Q: What are the target and the starting design?

A: The target is a peptidylprolyl isomerase, possibly a single domain of the protein, and the binder is an 87-residue minibinder. All structures and binding effects here are computed estimates, untested by experiment.

Target: MIEGTGASPTVSDTVEVHYHGTLTDGTVFDSSVDRGATIKFGLGQVIKGWQEGLAMMKEGGKATLVIPSELAYGDNGSGGAVPPGATLKFEVELFKVNP

Starting design: SLFLRVLNEAKKEGLSPIDRMVAVANEMVKNGEVDVKEVERVADELAKDMSTEDLRRSIAILAVIMEPTENTELLTKRFEKILKERQ

This is the structural model for those sequences.
């Protein structure tokens, strides 16, 4: 974990991040790092696990978010991409708040 | 329509297929009026430039990062159908 020095986002902000998402067994289900480009999300438009995790970060910071299924999609999963009841792990780097 | 307009603007900006999908999904979370035909049309247009891997990644983003709404669930279901048809 690397603590940033800039602003912390709120749910009304847009965040620019890199993320690397894995299942608990290490299977990568998605990664902006592998694509080589950051991505921008409206923080109020993402799941609560991300909202809570990024609100504790500052620009320039890097953190690991471990999101239990109840803060994501619960026992239903997501078709074939995320199994039911899965715990998700994200390595997140916060580049900018309101870029 | 709103979602198709968002998609077309993202294309003009030169965004990648994944980033176009995220732009549309951000709007779907903000604006919850449900239009099944528009969502299906937008999904089909997005998928034209997506590989099989892009479709799987889009489904994962919708499932685990984006707040679920009726529109984003419809988008996911349509992508799942397209992915299955390609296999």
């Amino acid at each position: 974990m690397i603590e940033g020095t800039g602003a912390s986002p709120t749910v009304s902000d847009t965040v620019e991040v890199h993320y690397h998402g894995t299942l608990t067994d290490g299977t990568v289900f998605d990664s902006s790092v592998d694509r080589g480009a950051t991505i921008k999300f409206g923080l109020g438009q993402v799941i609560k696990g991300w909202q809570e995790g990024l609100a504790m970060m500052k620009e320039g910071g890097k953190a690991t978010l471990v999101i239990p299924s109840e803060l994501a999609y619960g026992d239903n999963g997501s078709g074939g991409a995320v199994p039911p009841g899965a715990t998700l792990k994200f390595e997140v780097e916060l580049f900018k708040v309101n870029p | 329509s709103l979602f198709l307009r968002v998609l077309n603007e993202a294309k003009k900006e030169g965004l990648s297929p994944i980033d176009r999908m995220v732009a549309v999904a951000n709007e779907m979370v903000k604006n919850g009026e449900v239009d099944v035909k528009e969502v299906e049309r937008v999904a089909d247009e997005l998928a034209k430039d997506m590989s099989t891997e892009d479709l799987r990644r889009s489904i994962a983003i919708l499932a685990v990062i984006m707040e679920p709404t009726e529109n984003t669930e419809l988008l996911t279901k349509r992508f799942e159908k397209i992915l299955k048809e390609r296999q």

Q: How does the binder sit?

A: Its fourth helix meets a hydrophobic patch. There, I65 lies against the target's Y19, F41, V46, W50 and F90, and forms a backbone hydrogen bond with target I47. Binder V64 touches the target's F29, V82, L88 and F90, and the following loop reaches target Q45 and Y73. The binder's second helix runs past the target's R35, I39, F41 and Q45. Each trial is compared with the current lead, initially this design.

Q: What does the first trial, R56Y with E67G, do to predicted binding?

A: Nothing notable; it holds steady. Binder R56, in the fourth helix, has no stable target contact, and tyrosine only grazes target A81. In the loop, glycine gives up E67's packing and backbone hydrogen bond with target Q45, and just brushes target I47. Those contacts may be dispensable, though the swaps could offset each other. Neither is kept.

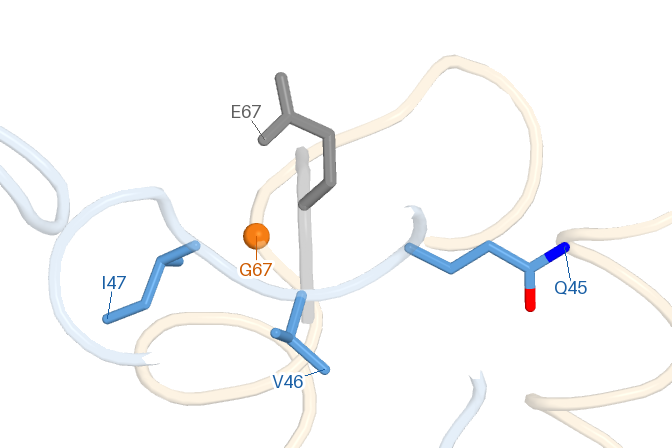
The E67G swap beside target Q45, V46 and I47, with the old side chain in gray, the new in orange and target residues in blue. Each close-up shows one of several predicted models, with close polar atoms joined by dashes; only those that persist from model to model count as bonds in the text.

Q: Should I59Y be considered a downgrade from the current lead?

A: No, it is predicted to be a lateral move. In the fourth helix, I59 skims target S78. The longer tyrosine hydrogen-bonds to the backbone of target G80 and rests on A81. However, binder I18 loses its packing on target R35, and binder A63 its packing on target S78. Gains and losses may cancel, and the current lead stays.

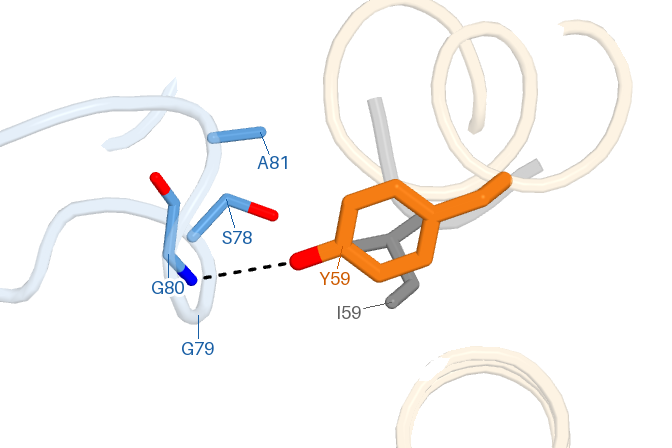
I59Y with target S78, G79, G80 and A81.

Q: Would V22Y with K30R disrupt binding?

A: Yes, modeled binding suffers. Both sit in the second helix, V22 against target I39 and F41, and K30 against target Q45. The variant cannot be placed reliably, so its new contacts are unknown. Arginine preserves the charge, while tyrosine adds considerable bulk, making crowding at 22 plausible but unproven. The pair is dropped.

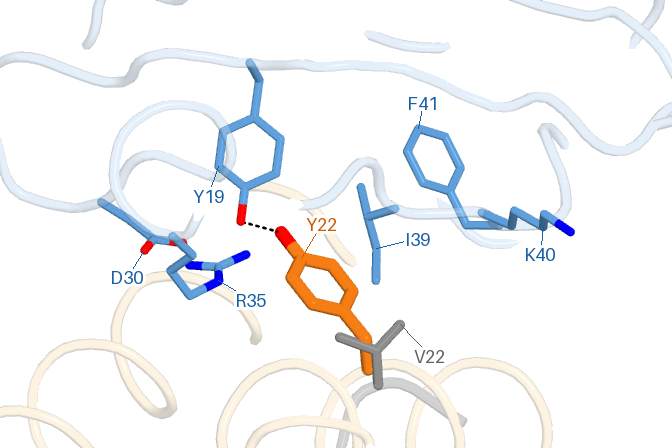
V22Y amid target Y19, D30, R35, I39, K40 and F41.

Q: I only have budget for improvements. Does I61R with L62M qualify?

A: It doesn't; predicted binding falls sharply, and no dependable pose emerges. In the fourth helix, I61 lies against target D30 and F41, while L62 hardly reaches target Y73. Arginine might pair with the aspartate, but it also puts a long, charged side chain where a compact hydrocarbon meets an aromatic ring. That seems the likelier cost, although this trial cannot separate the swaps.

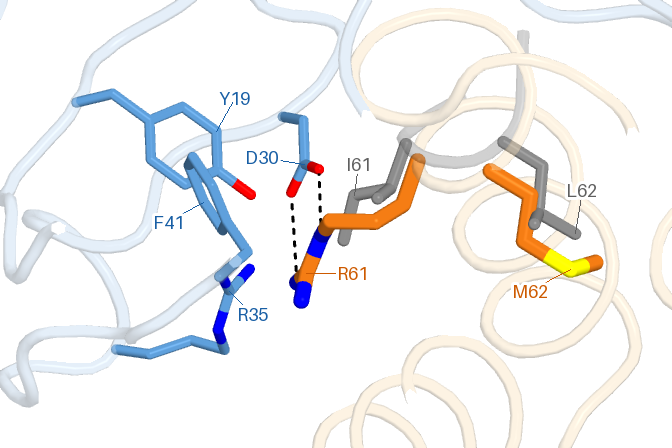
I61R and L62M near target Y19, D30, R35 and F41.

Q: Is binding better after L62W with V64I?

A: No, it is predicted to be worse. Binder L62 only grazes target Y73, whereas V64 nestles among the target's F29, V82, L88 and F90. Both replacements are larger and could crowd the fourth helix against the target. Without a trustworthy pose, that remains a guess, and the current lead is unchanged.

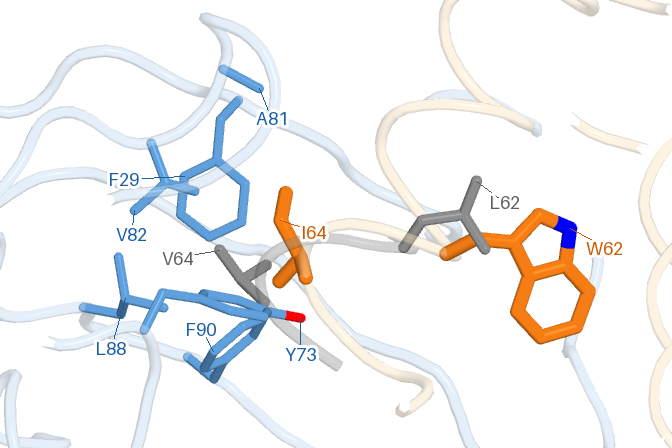
V64I and L62W with target F29, Y73, A81, V82, L88 and F90.

Q: Does I59T with L62Y reduce affinity?

A: Yes, computed affinity decreases, and the binder's placement becomes uncertain. The original residues make only glancing contact, I59 with target S78 and L62 with target Y73, so lost contacts explain little. This is another setback involving an aromatic ring at 62, but again a second swap comes with it. Neither is retained.

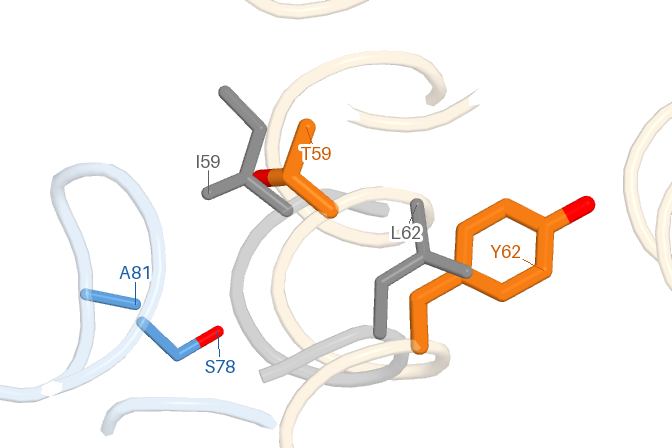
I59T and L62Y near target S78 and A81.

Q: What does I65K do to binding?

A: It greatly weakens predicted binding, leaving no reliable pose. Binder I65 fills the pocket formed by the target's Y19, F41, V46, W50 and F90. Lysine in the same place would bury a charge among largely nonpolar side chains, which probably costs more than the pocket can repay. This swap comes alone, so the loss belongs to position 65, and isoleucine stays.

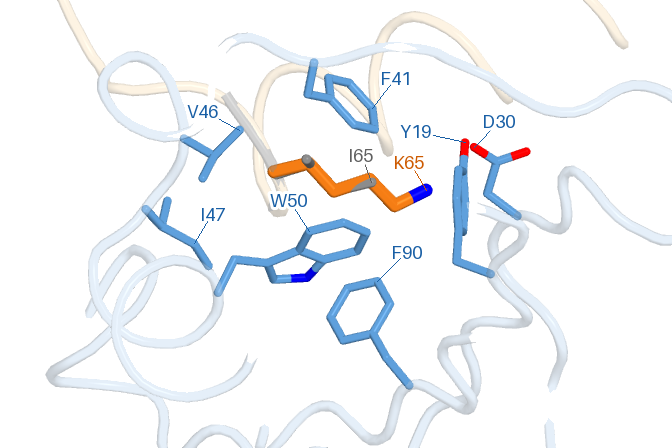
The I65K variant laid onto the earlier design's pose, with target Y19, D30, F41, V46, I47, W50 and F90.

Q: Is V22T with K30F a downgrade from the current lead?

A: Yes, a predicted downgrade, with no clear pose to inspect. Threonine resembles valine in shape but brings a hydroxyl toward target I39 and F41. Phenylalanine replaces the flexible, charged lysine beside polar target Q45. Both variants at 22 are consistent with a preference for something small and nonpolar, but both also alter binder position 30, which could be responsible instead.

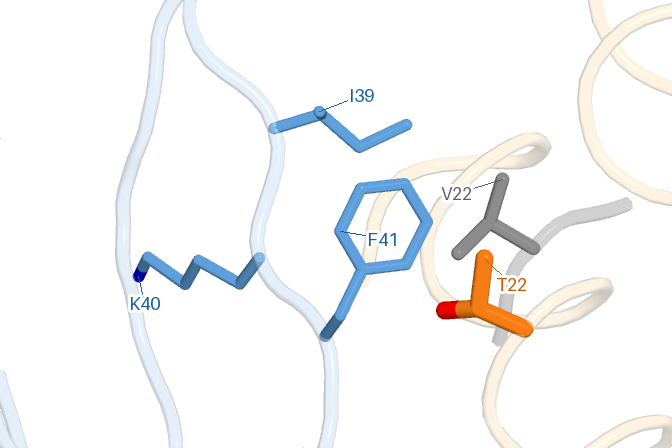
V22T beside target I39, K40 and F41.

Q: Would I65W with E67W disrupt binding?

A: Yes, the prediction is weaker binding, and the new contacts cannot be established. Tryptophan is hydrophobic, but may be too large for the pocket that binder I65 occupies. Another tryptophan replaces E67, the loop residue against target Q45, and could contribute. Taken with the lysine result, this suggests the pocket selects for both size and nonpolar character. The current lead stands.

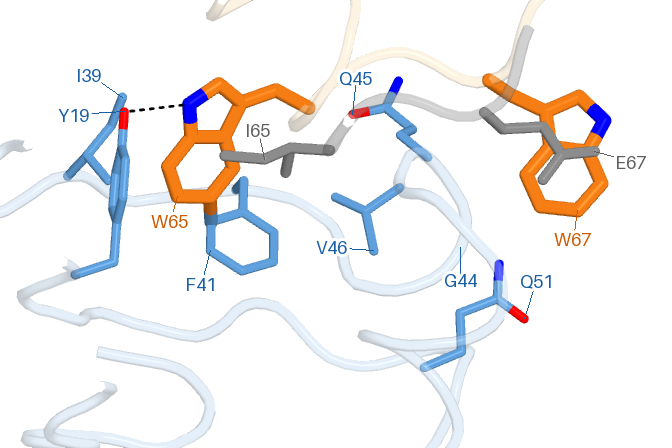
I65W and E67W with target Y19, I39, F41, G44, Q45, V46 and Q51.

Q: Does A63G with V64T earn a place in my budget?

A: It does; predicted binding goes up. In the fourth helix, A63 packs against target S78 and hydrogen-bonds through its backbone to target Y73. Glycine instead makes a backbone hydrogen bond to S78. Threonine at 64 keeps valine's contact with target F29 and V82, loses L88 and F90, and bonds to Y73 through its own backbone.

Elsewhere, binder N26 gains a hydrogen bond to the backbone of target G42, and binder R57 stops packing on target D30. Removing alanine's methyl may let the helix settle differently, though neither swap can be credited alone. Both enter the current lead.

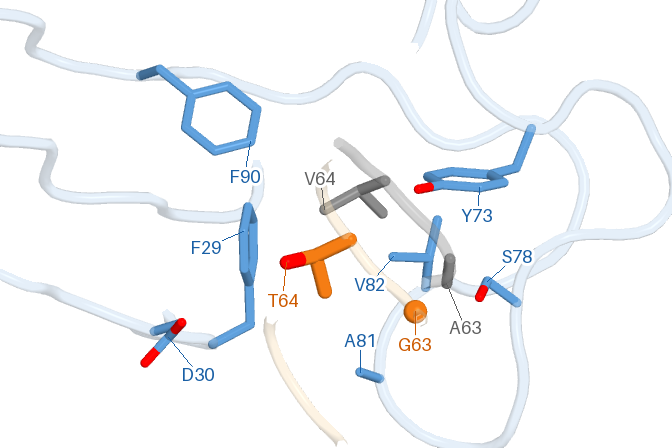
V64T and A63G among target F29, D30, Y73, S78, A81, V82 and F90.

Q: Is binding better after D19Q?

A: Yes, much better in the prediction. Binder D19, in the second helix, only brushes the target's T38, I39 and K40. Glutamine is longer and neutral, and its amide can donate a hydrogen bond, which charged aspartate cannot. It bonds to the backbone of target T38. Binder N26 also gains a hydrogen bond to the backbone of target K40 and packs on F41. The swap appears to secure the helix along this strand, and it is carried forward.

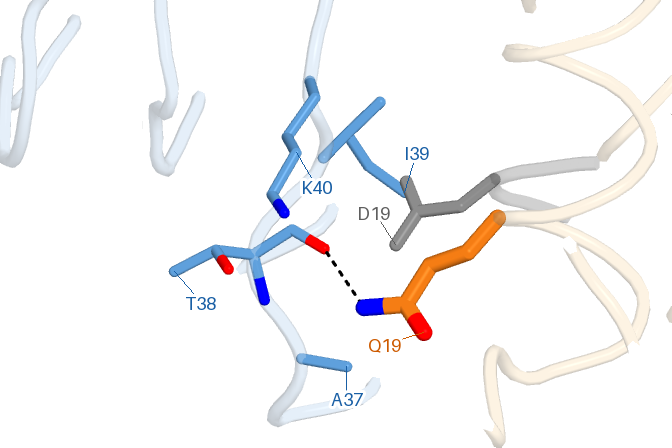
D19Q alongside target A37, T38, I39 and K40.

Q: Does E67A reduce affinity?

A: No, predicted affinity is steady. Alanine preserves the loop's backbone hydrogen bond with target Q45 and adds contact with target V46. Since that bond needs no particular side chain, glutamate's charge seems to contribute little, consistent with the earlier glycine variant. With no clear gain, the current lead keeps E67.

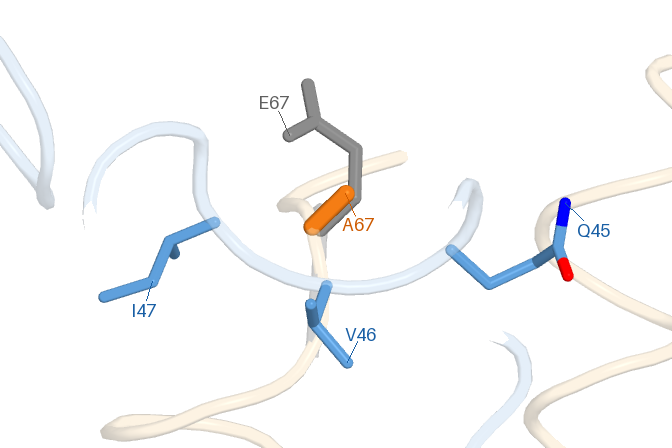
E67A next to target Q45, V46 and I47.

Q: What does I18E with I61V do to binding?

A: It weakens modeled binding. In the second helix, I18 rests on target R35. Glutamate keeps that contact, forms a salt bridge with R35 and touches target I39, but also approaches the negatively charged target D30. Valine at 61 still meets target F41, with a smaller side chain. Repulsion or looser packing could outweigh the salt bridge, and both swaps are discarded.

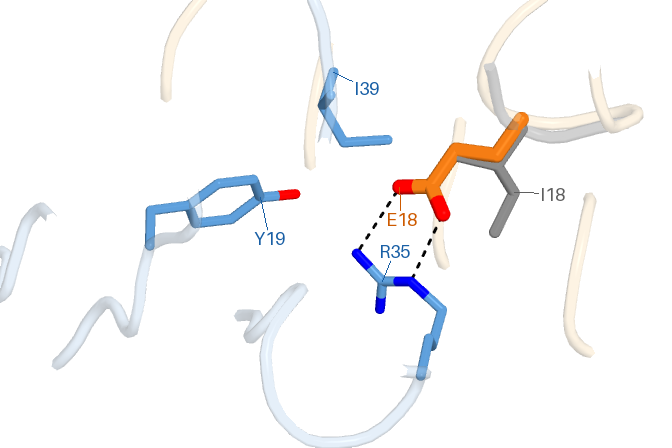
I18E with target Y19, R35 and I39.

Q: Should N26D with M66F count as a downgrade?

A: Yes, a large predicted one. Binder N26 hydrogen-bonds to the backbone of target K40 and G42 and packs on F41. Aspartate, lacking the amide donor, retains only the G42 bond. In the loop, phenylalanine keeps M66's contacts with target Q45 and Y73 but loses F41. Binder I61 also comes away from F41. This broad retreat from one aromatic ring may explain the drop, whichever swap drives it. The current lead holds.

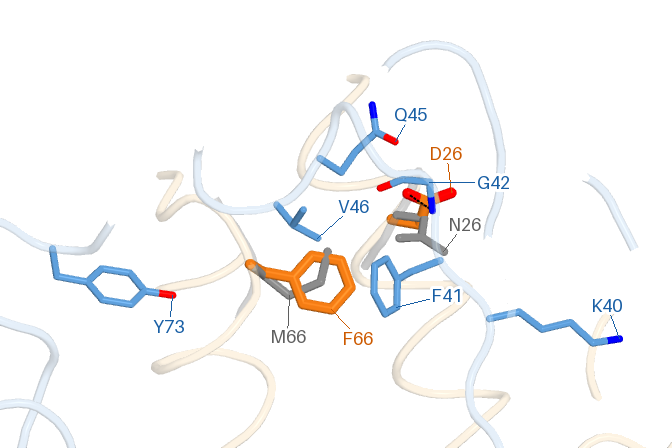
M66F and N26D around target K40, F41, G42, Q45, V46 and Y73.

Q: Would R57I with L62M disrupt binding?

A: No, it enhances predicted binding. In the current lead, R57 of the fourth helix forms a salt bridge with target D30 but lies against the like-charged target R35. Isoleucine keeps the packing on R35 and removes both charge interactions, so relief of repulsion may be worth more than the bridge. Binder I18 loses contact with R35, and binder M66 with target Q45.

Methionine at 62 grazes target Y73 just as leucine does, so contacts cannot tell us its share. Its tolerance here does point toward I61R as the trouble in their earlier pairing. R57I and L62M both join the current lead.

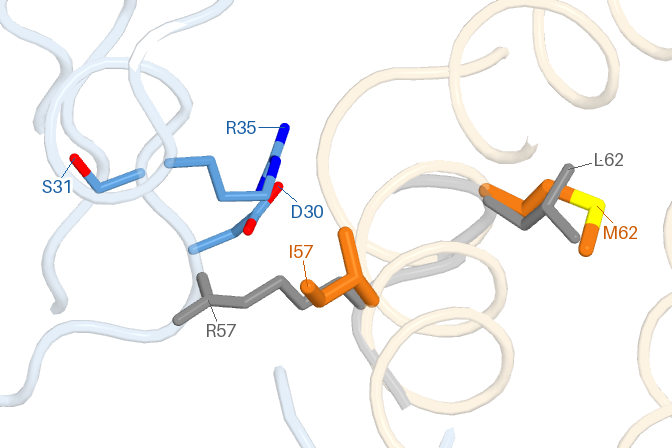
R57I and L62M with target D30, S31 and R35.

Q: With the same budget rule, does Q19L with A60R qualify?

A: It doesn't; computed binding goes down. Leucine at 19 touches target I39 but cannot make glutamine's hydrogen bond to the T38 backbone. Binder N26 also loses its hold on target K40 and F41. In the fourth helix, A60 skims target F29 and D30, whereas arginine bonds to the F29 backbone and forms a salt bridge with D30. These gains apparently fail to offset the losses along the strand, though the swaps are not tested separately. Neither is kept.

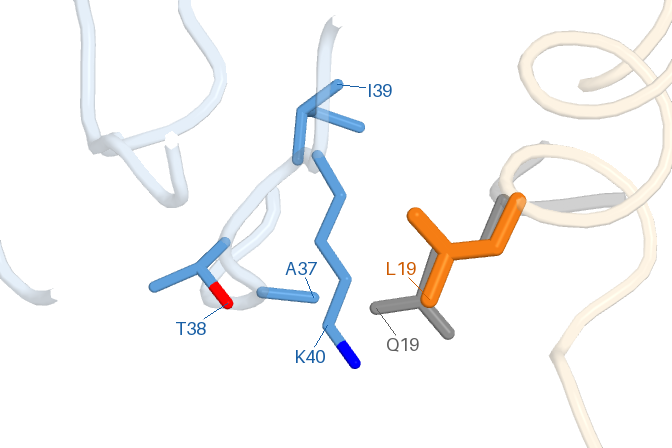
Q19L beside target A37, T38, I39 and K40.

Q: Which design is best overall?

A: The one carrying D19Q, R57I, L62M, A63G and V64T. It is predicted to bind far better than the start, with a confidently modeled interface.

Final design: SLFLRVLNEAKKEGLSPIQRMVAVANEMVKNGEVDVKEVERVADELAKDMSTEDLRISIAIMGTIMEPTENTELLTKRFEKILKERQ

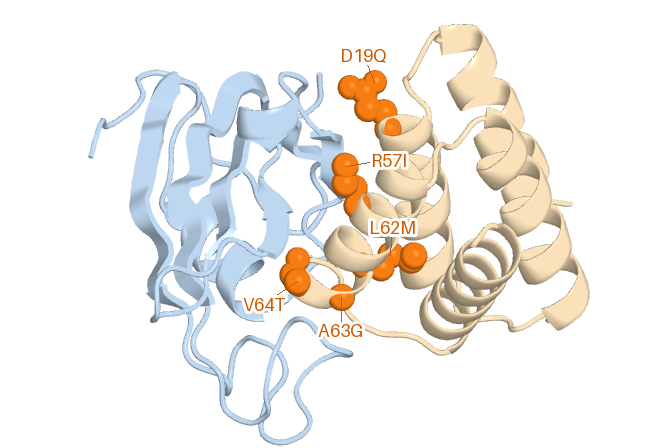
The whole final complex, with the target in pale blue, the binder in pale orange and side chains that differ from the start as orange spheres.

Q: What does this target want from a binder?

A: The predictions favor a medium-sized hydrophobic anchor, binder I65, in the pocket lined by the target's Y19, F41, V46, W50 and F90. They also favor nonpolar cover for target F41 from binder V22, I61 and M66. Along the target's T38 to G42 stretch, neutral amides at binder 19 and 26 supply hydrogen bonds to the backbone, with Q19 the clearest single gain.

Near target Y73 and S78, the small binder pair G63 and T64 is preferred. Beside the oppositely charged target D30 and R35, an uncharged residue at binder 57 fares well, in combination with M62. Binder 67 tolerates a small side chain.

The predictions argue against charge at binder 65 and, less firmly because the swaps are paired, charge at 26 or 61 and bulky rings at 22, 62 or 65. They also caution against chasing salt bridges around target D30 and R35, since neither variant that adds one there improves modeled binding.